Q: The target is dethiobiotin synthetase from Cyanobacteriota, possibly one domain of it.

Target sequence: MDYPTAYRFLTQQGQADPQDGEALLVRLSRGQPPIPGQITTVLLALKVVYEGLRGAPTLERDLANALYTLARDSRHWFEQGHRQGVDWPPLLGDDLRRISEAVGYIFADRWENIKAPL

Starting minibinder: DSAEEYEELARALEEKIKKLSGKELAELVAKAADKLSGKISEQEKKIIEYNIRQLEKGNKLVLYSLVEYAMEDSEYKALKSILADVLGSQ

Co-folded model of the target and the binder:
Amino acid sequence: MDYPTAYRFLTQQGQADPQDGEALLVRLSRGQPPIPGQITTVLLALKVVYEGLRGAPTLERDLANALYTLARDSRHWFEQGHRQGVDWPPLLGDDLRRISEAVGYIFADRWENIKAPL
Amino acid sequence: DSAEEYEELARALEEKIKKLSGKELAELVAKAADKLSGKISEQEKKIIEYNIRQLEKGNKLVLYSLVEYAMEDSEYKALKSILADVLGSQ
Repeated sequence: MDYPTAYRFLTQQGQADPQDGEALLVRLSRGQPPIPGQITTVLLALKVVYEGLRGAPTLERDLANALYTLARDSRHWFEQGHRQGVDWPPLLGDDLRRISEAVGYIFADRWENIKAPL
Repeated sequence: DSAEEYEELARALEEKIKKLSGKELAELVAKAADKLSGKISEQEKKIIEYNIRQLEKGNKLVLYSLVEYAMEDSEYKALKSILADVLGSQ
């Protein structure tokens, strides 16, 4: 996966277009678990974007919004589904924490070891 | 590399999914887990139980999660063994 592909993927995920029923945030908002491999793809795209932005003094607003939305809204929908009795995959909470940490590493220009994507 | 290994395992799993019902797959997973008595971490137990519940509901695609965990690292040894047992059964 190259940087432009990862950039487009992440910005599309952050848009959470309701007509894109397979997008991670759309699925979570509906109480649906991620598609197999979806979390891994998100984490890979985050790593690619980190590497492409390494050392840069700025990042584009569209990307910043997508990253913020992914970290905030994924946690929000996970917690809402939990309160509503959704039977989430047992590692989903950890997976979303890994996404949030990766977003923080991108903003800090400092990547720490996150357990590798599958 | 791991992408090729994932696809090989996923293809083998697809053959099982085509042949067996969700309930039959749940039985295979439960039997494989019983063989490992006491060698399964608490986190692995939760994953196995989730898989069994989903399989009993007919969601057979949940088994691709086991392939993902088998590729992650040696941390999930029980899940790797369960996957191997399910793929090696009739």

A: Every structure and outcome here comes from prediction, and no affinity has been measured.

Q: The first candidate carries I47L/E68H on the binder. How does it fare?

A: It is disfavored by the calculation. In the starting design, I47 in helix 3 rests against target L91, while E68 in helix 4 lies on target P36 and hydrogen-bonds to the backbone of G37. The candidate has no reliable placement on the target, so neither edit can be singled out. The starting design remains the parent, the best so far, on which the next edit is made.

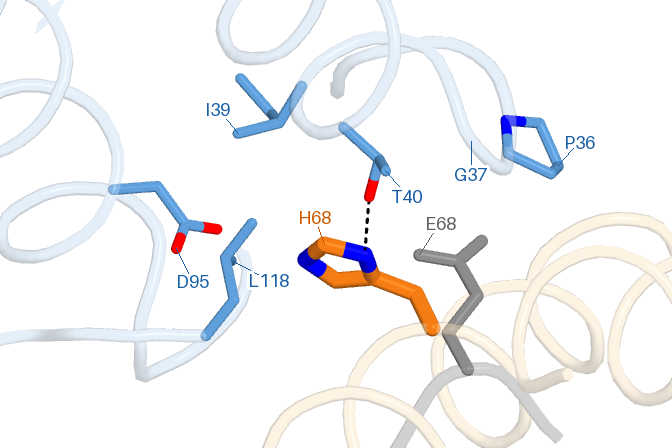
E68H near target P36, G37 and T40, with the old side chain gray, the new one orange and target residues blue. Dashes in these pictures mark polar contacts in a single prediction; the discussion ignores those that don't recur across predictions.

Q: What about Q43F?

A: A predicted loss. Binder Q43, in helix 3, touches target L91, but with phenylalanine there the binding mode becomes uncertain. A rigid ring may be hard to fit beside that leucine. The parent stays.

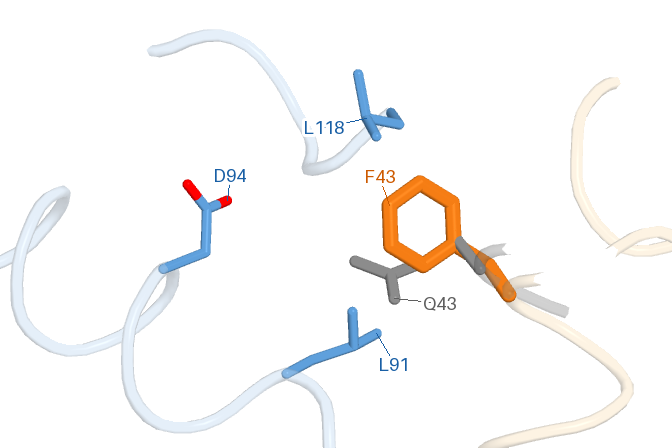
Q43F beside target L91, D94 and L118.

Q: And Q43M at the same position?

A: The calculation favors it. Methionine keeps the contact with target L91 and reaches P90 as well. Its flexible, nonpolar chain plausibly suits this hydrophobic patch better than a polar amide or a stiff ring. Q43M is carried forward.

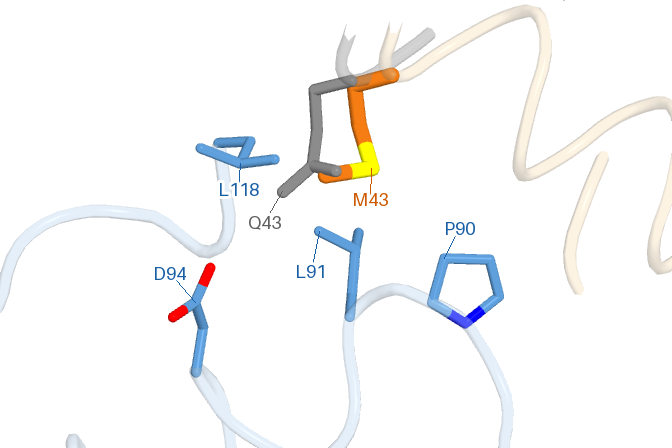
Q43M with target P90 and L91.

Q: What does Y50E/Q54D/E68M do?

A: It brings a large predicted loss. Binder Y50, in helix 3, lies across the target loop of D87, W88, P89 and P90, Q54 grazes target D87, and E68 hydrogen-bonds to the target's G37 backbone. The edits remove the ring, put two acids near an aspartate and give up a hydrogen-bonding group. Any of these could explain why no dependable complex emerges, and none is kept.

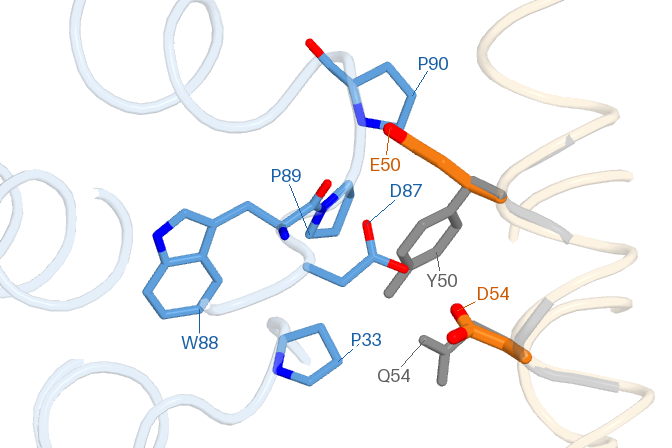
Y50E/Q54D laid onto the parent's pose, by target D87 through P90.

Q: How about E68I/E72W, both in helix 4?

A: This pair is strongly disfavored, and the parent stands. Isoleucine cannot make the side-chain hydrogen bond that binder E68 makes to target G37, and tryptophan adds bulk where E72 only brushes target P117 and L118. The candidate's placement is uncertain, so both explanations are tentative.

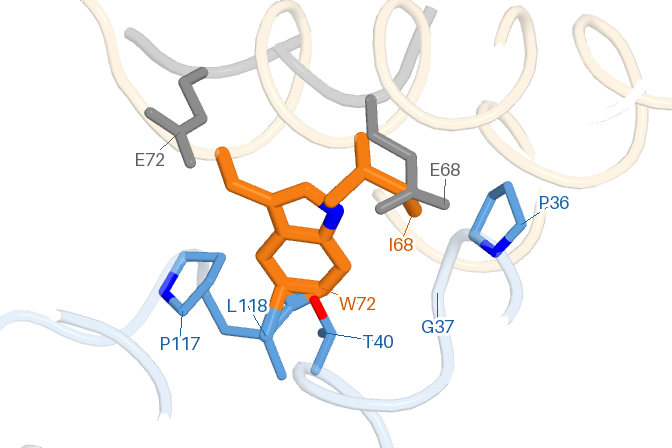
E68I/E72W near target G37, T40, P117 and L118.

Q: What happens with I47V?

A: The result is a predicted loss. Binder I47 touches both P90 and L91 on the target, whereas valine, one carbon smaller, reaches only P90. The extra reach appears to matter, and isoleucine stays.

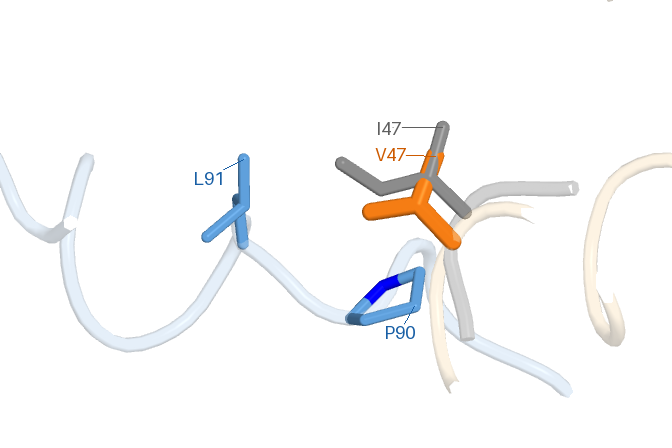
I47V against target P90 and L91.

Q: And Y50K?

A: The calculation disfavors it heavily. Binder Y50 covers the target loop from D87 to P90, and with lysine the complex is no longer predicted with confidence. Lysine could in principle pair with D87, but it lacks the flat face that aromatic rings offer to prolines. This single edit shows how much the prediction depends on the tyrosine, which is retained.

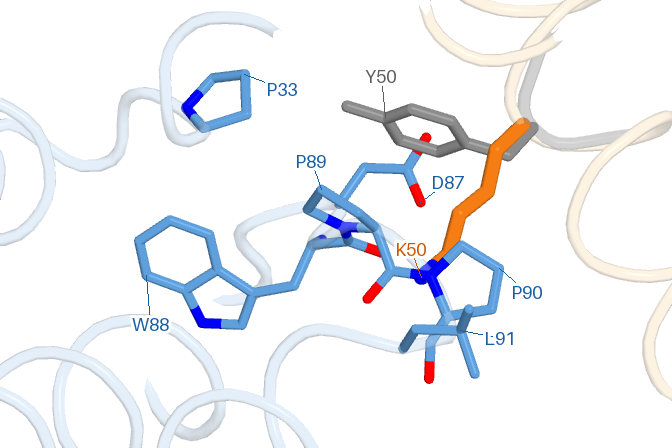
Y50K laid onto the parent's pose, by target D87 through L91.

Q: What comes of L61D/Y64L/Y69R in helix 4?

A: A predicted gain, and this becomes the parent. Binder D61 sits against target P36, which L61 only skimmed, and L64 preserves the tyrosine's contact with that proline. R69 still leans on target L91 and adds a salt bridge to D95, though it comes near the like charge of R98. Binder E72 also picks up a salt bridge to target R98. Arginine seems a good match for a site with a leucine beside an acid, but the credit belongs to the edits as a group.

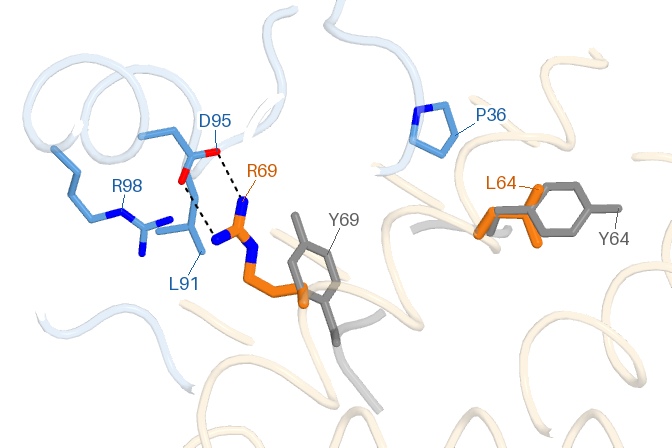
Y69R and Y64L with target P36, L91, D95 and R98.

Q: How does Y50K do on this parent?

A: Again the predicted loss is large, and the edit is dropped. Without the binder's ring over target D87 to P90, no convincing pose is found. The changes in helix 4 evidently do not compensate.

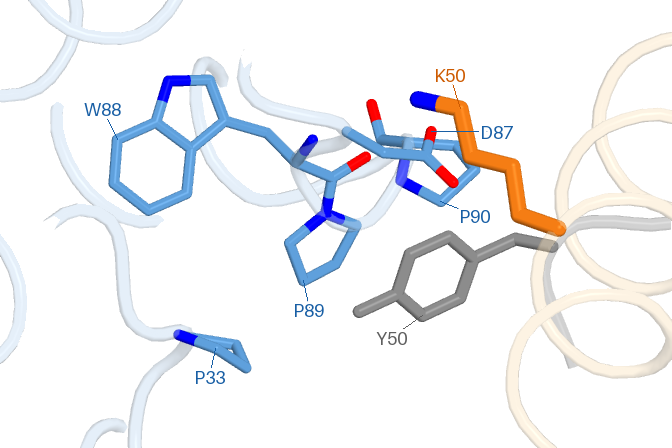
Y50K laid onto the parent's pose, near target P33 and D87 through P90.

Q: What if the charge is reversed with R69E?

A: The prediction is essentially unchanged. Binder E69 keeps the contact with target L91, losing both the salt bridge to D95 and the like-charge approach to R98. Binder Y76 also loses its contact with target L91. The electrostatic changes may offset each other, and the D95 bridge does not look essential. The parent keeps R69.

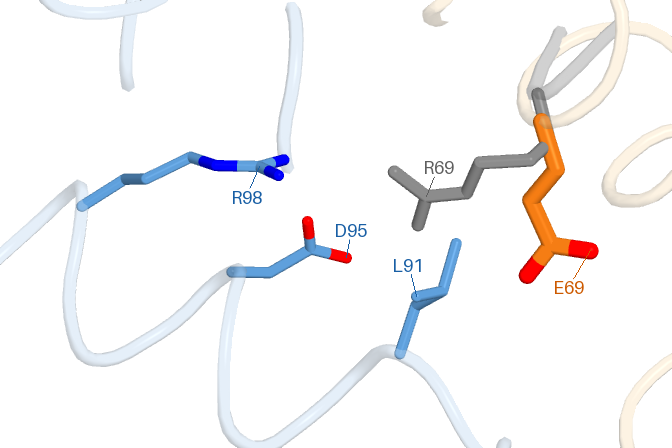
R69E among target L91, D95 and R98.

Q: And M43Q/L64Y/R69Y, which restores three starting residues?

A: It is sharply disfavored. Binder Q43 and Y69 still touch target L91, and Y64 still touches P36. The D95 salt bridge goes, but R69E loses it at no apparent cost, so the contacts do not explain the size of the drop. D61 is still present, which suggests it cannot sustain the earlier gain alone. The parent is unchanged.

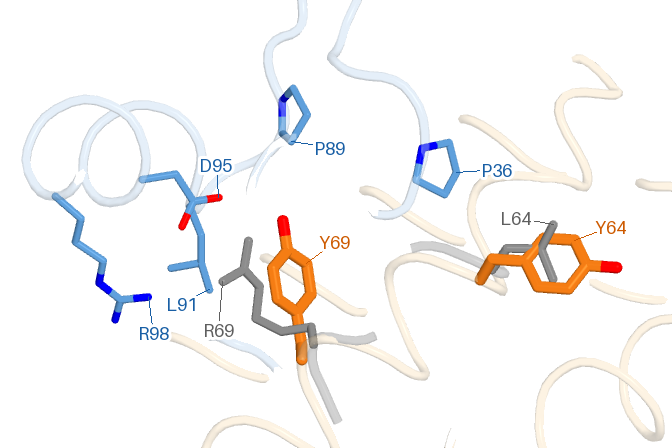
R69Y and L64Y with target P36, L91, D95 and R98.

Q: What is the outcome for K46I/K57N/D61I?

A: A steep predicted loss, so all three are discarded. In the parent, binder K46 lies against target P90, K57 lightly touches target D87, and D61 meets target P36. The candidate has no trustworthy pose. Removing two lysines near the acidic D87 loop could hurt, as could losing the long chain over P90, but the effects cannot be separated.

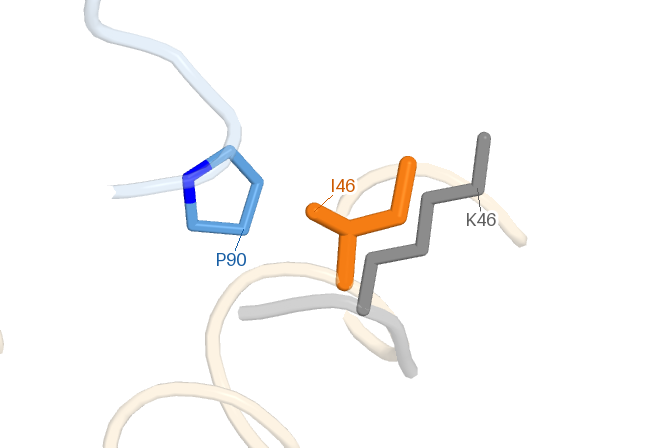
K46I laid onto the parent's pose, next to target P90.

Q: How about Y50K/R53V?

A: The calculation strongly disfavors it, and the parent holds. Besides losing the Y50 ring, the binder gives up the salt bridge from R53 to target D87, and its position on the target becomes unclear. Y50K alone is already very costly, so this says little about R53 itself.

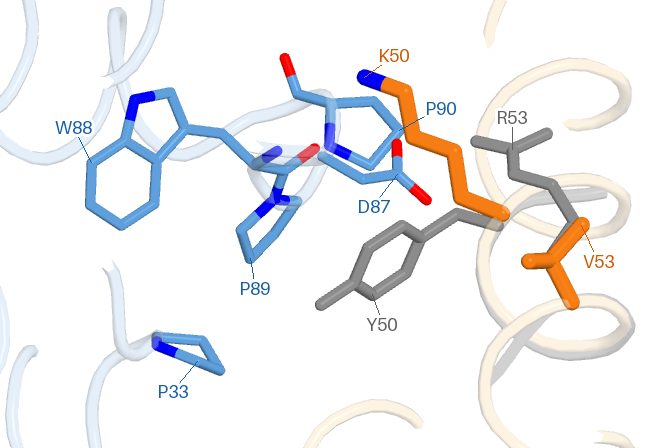
Y50K/R53V laid onto the parent's pose, by target D87 through P90.

Q: What does A33G/E72T/S74P give?

A: It gives a predicted gain, and all three edits are carried forward. Binder E72 had a salt bridge with target R98 and touched A116, while the shorter T72 rests on P117. Binder M43 also regains contact with target P90. Binder positions 33, in helix 2, and 74, in the loop after helix 4, make no lasting target contact before or after. Threonine may fit the target's tail better, or proline may steady the binder's loop, but neither is tested alone.

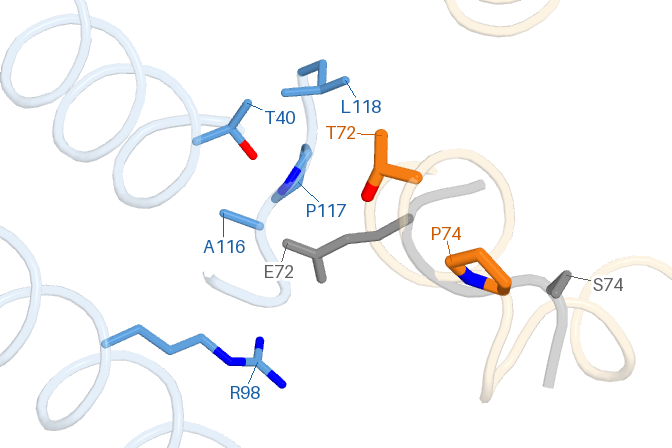
E72T/S74P near target R98, A116, P117 and L118.

Q: And I40L/E68D?

A: This candidate is favored and takes over as the parent. Binder E68 touches target G37 and hydrogen-bonds to both its backbone and T40. D68 keeps the G37 contact and the T40 bond, without the backbone bond. Binder position 40, in a loop, has no consistent target contact with either residue. The shorter acid may hold its bond with less flexibility, although the contacts do not clearly account for the gain, and I40L may contribute.

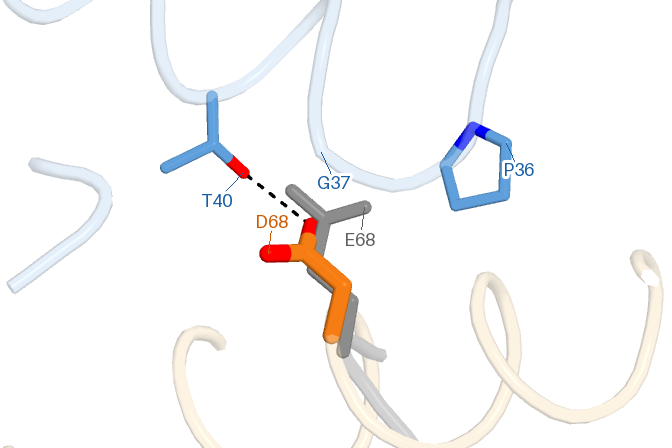
E68D with target P36, G37 and T40.

Q: What about E8R/D34E/L87I on the binder?

A: The calculation is indifferent. These positions, in helices 1, 2 and 5, have no stable contact with the target in either form. Binder T72 gains a contact with target L118, to no evident benefit. The edits are not adopted.

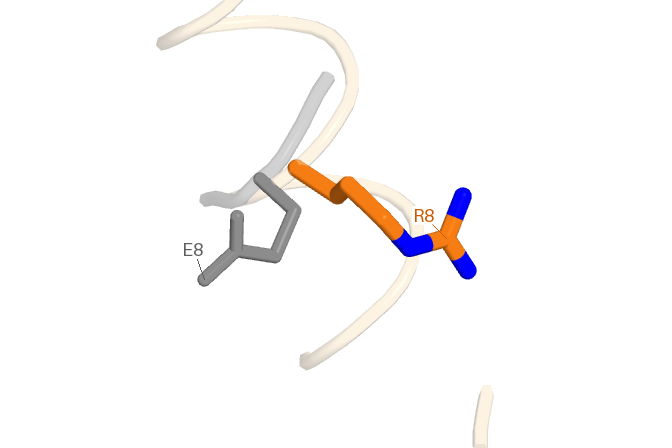
E8R, with no target residue close enough to be drawn.

Q: How does V67L/L87I compare?

A: It comes out about level with the parent, which stays. Neither binder position engages the target before or after, even though 67 is in helix 4. Binder K46 loses its contact with target P90, which hints that this contact is dispensable.

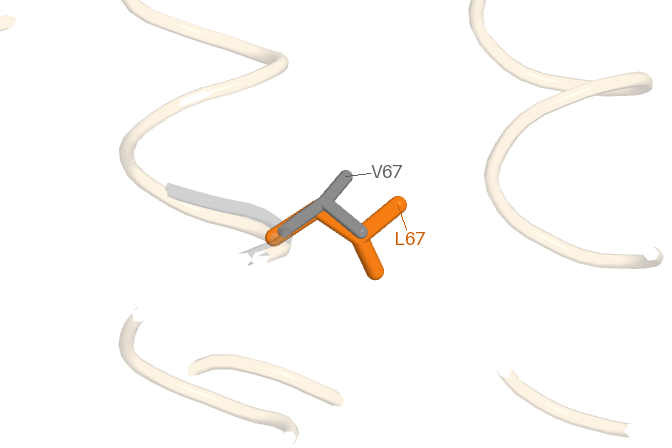
V67L, with no target residue near enough to show.

Q: And G38S/E56R/L66M?

A: There is no appreciable predicted change. These binder residues, in helices 2, 3 and 4, form no persistent target contacts in either version, which probably explains why even a charge reversal passes unnoticed. The parent is retained.

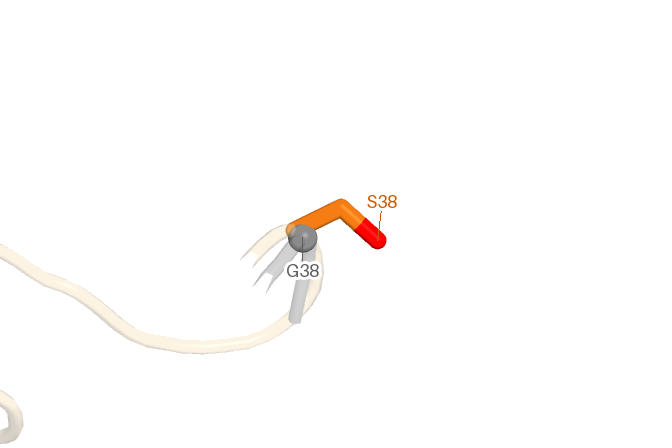
G38S, with no target residue within drawing range.

Q: Which design is best overall?

A: The one reached with I40L/E68D. It carries A33G/I40L/Q43M/L61D/Y64L/E68D/Y69R/E72T/S74P, is strongly favored over the starting design, and has a confidently predicted interface.

Its sequence is: DSAEEYEELARALEEKIKKLSGKELAELVAKAGDKLSGKLSEMEKKIIEYNIRQLEKGNKDVLLSLVDRAMTDPEYKALKSILADVLGSQ

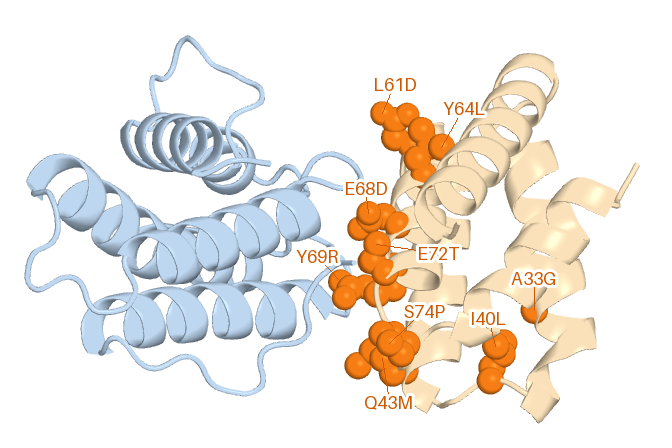
The whole final complex, with the target pale blue, the binder pale orange and the side chains that differ from the start as orange spheres.

Q: What does this target want from a binder?

A: The predictions favor close coverage of the target's D87 to L91 loop by binder helix 3. Y50 supplies an aromatic face over D87 to P90, I47 spans P90 and L91, and a flexible, nonpolar M43 lies on L91. Alongside them, K46 touches target P90 and R53 pairs with target D87, though neither is tested alone.

In helix 4, the favored design has L64 on target P36, a short acid at 68 bonding to target T40, and a small T72 on target P117. Position 69 rests on target L91, where arginine and glutamate do about equally well. In the following binder loop, D73 and E75 form salt bridges with target R98 and K115, and Y76 adds to the cover on L91.

The calculation argues most clearly against replacing Y50 with lysine, and also against shortening I47 to valine or putting phenylalanine at 43. Every candidate that removes the acid at 68 is disfavored, although each carries other edits too. Candidates that change only positions without target contacts bring no predicted gain.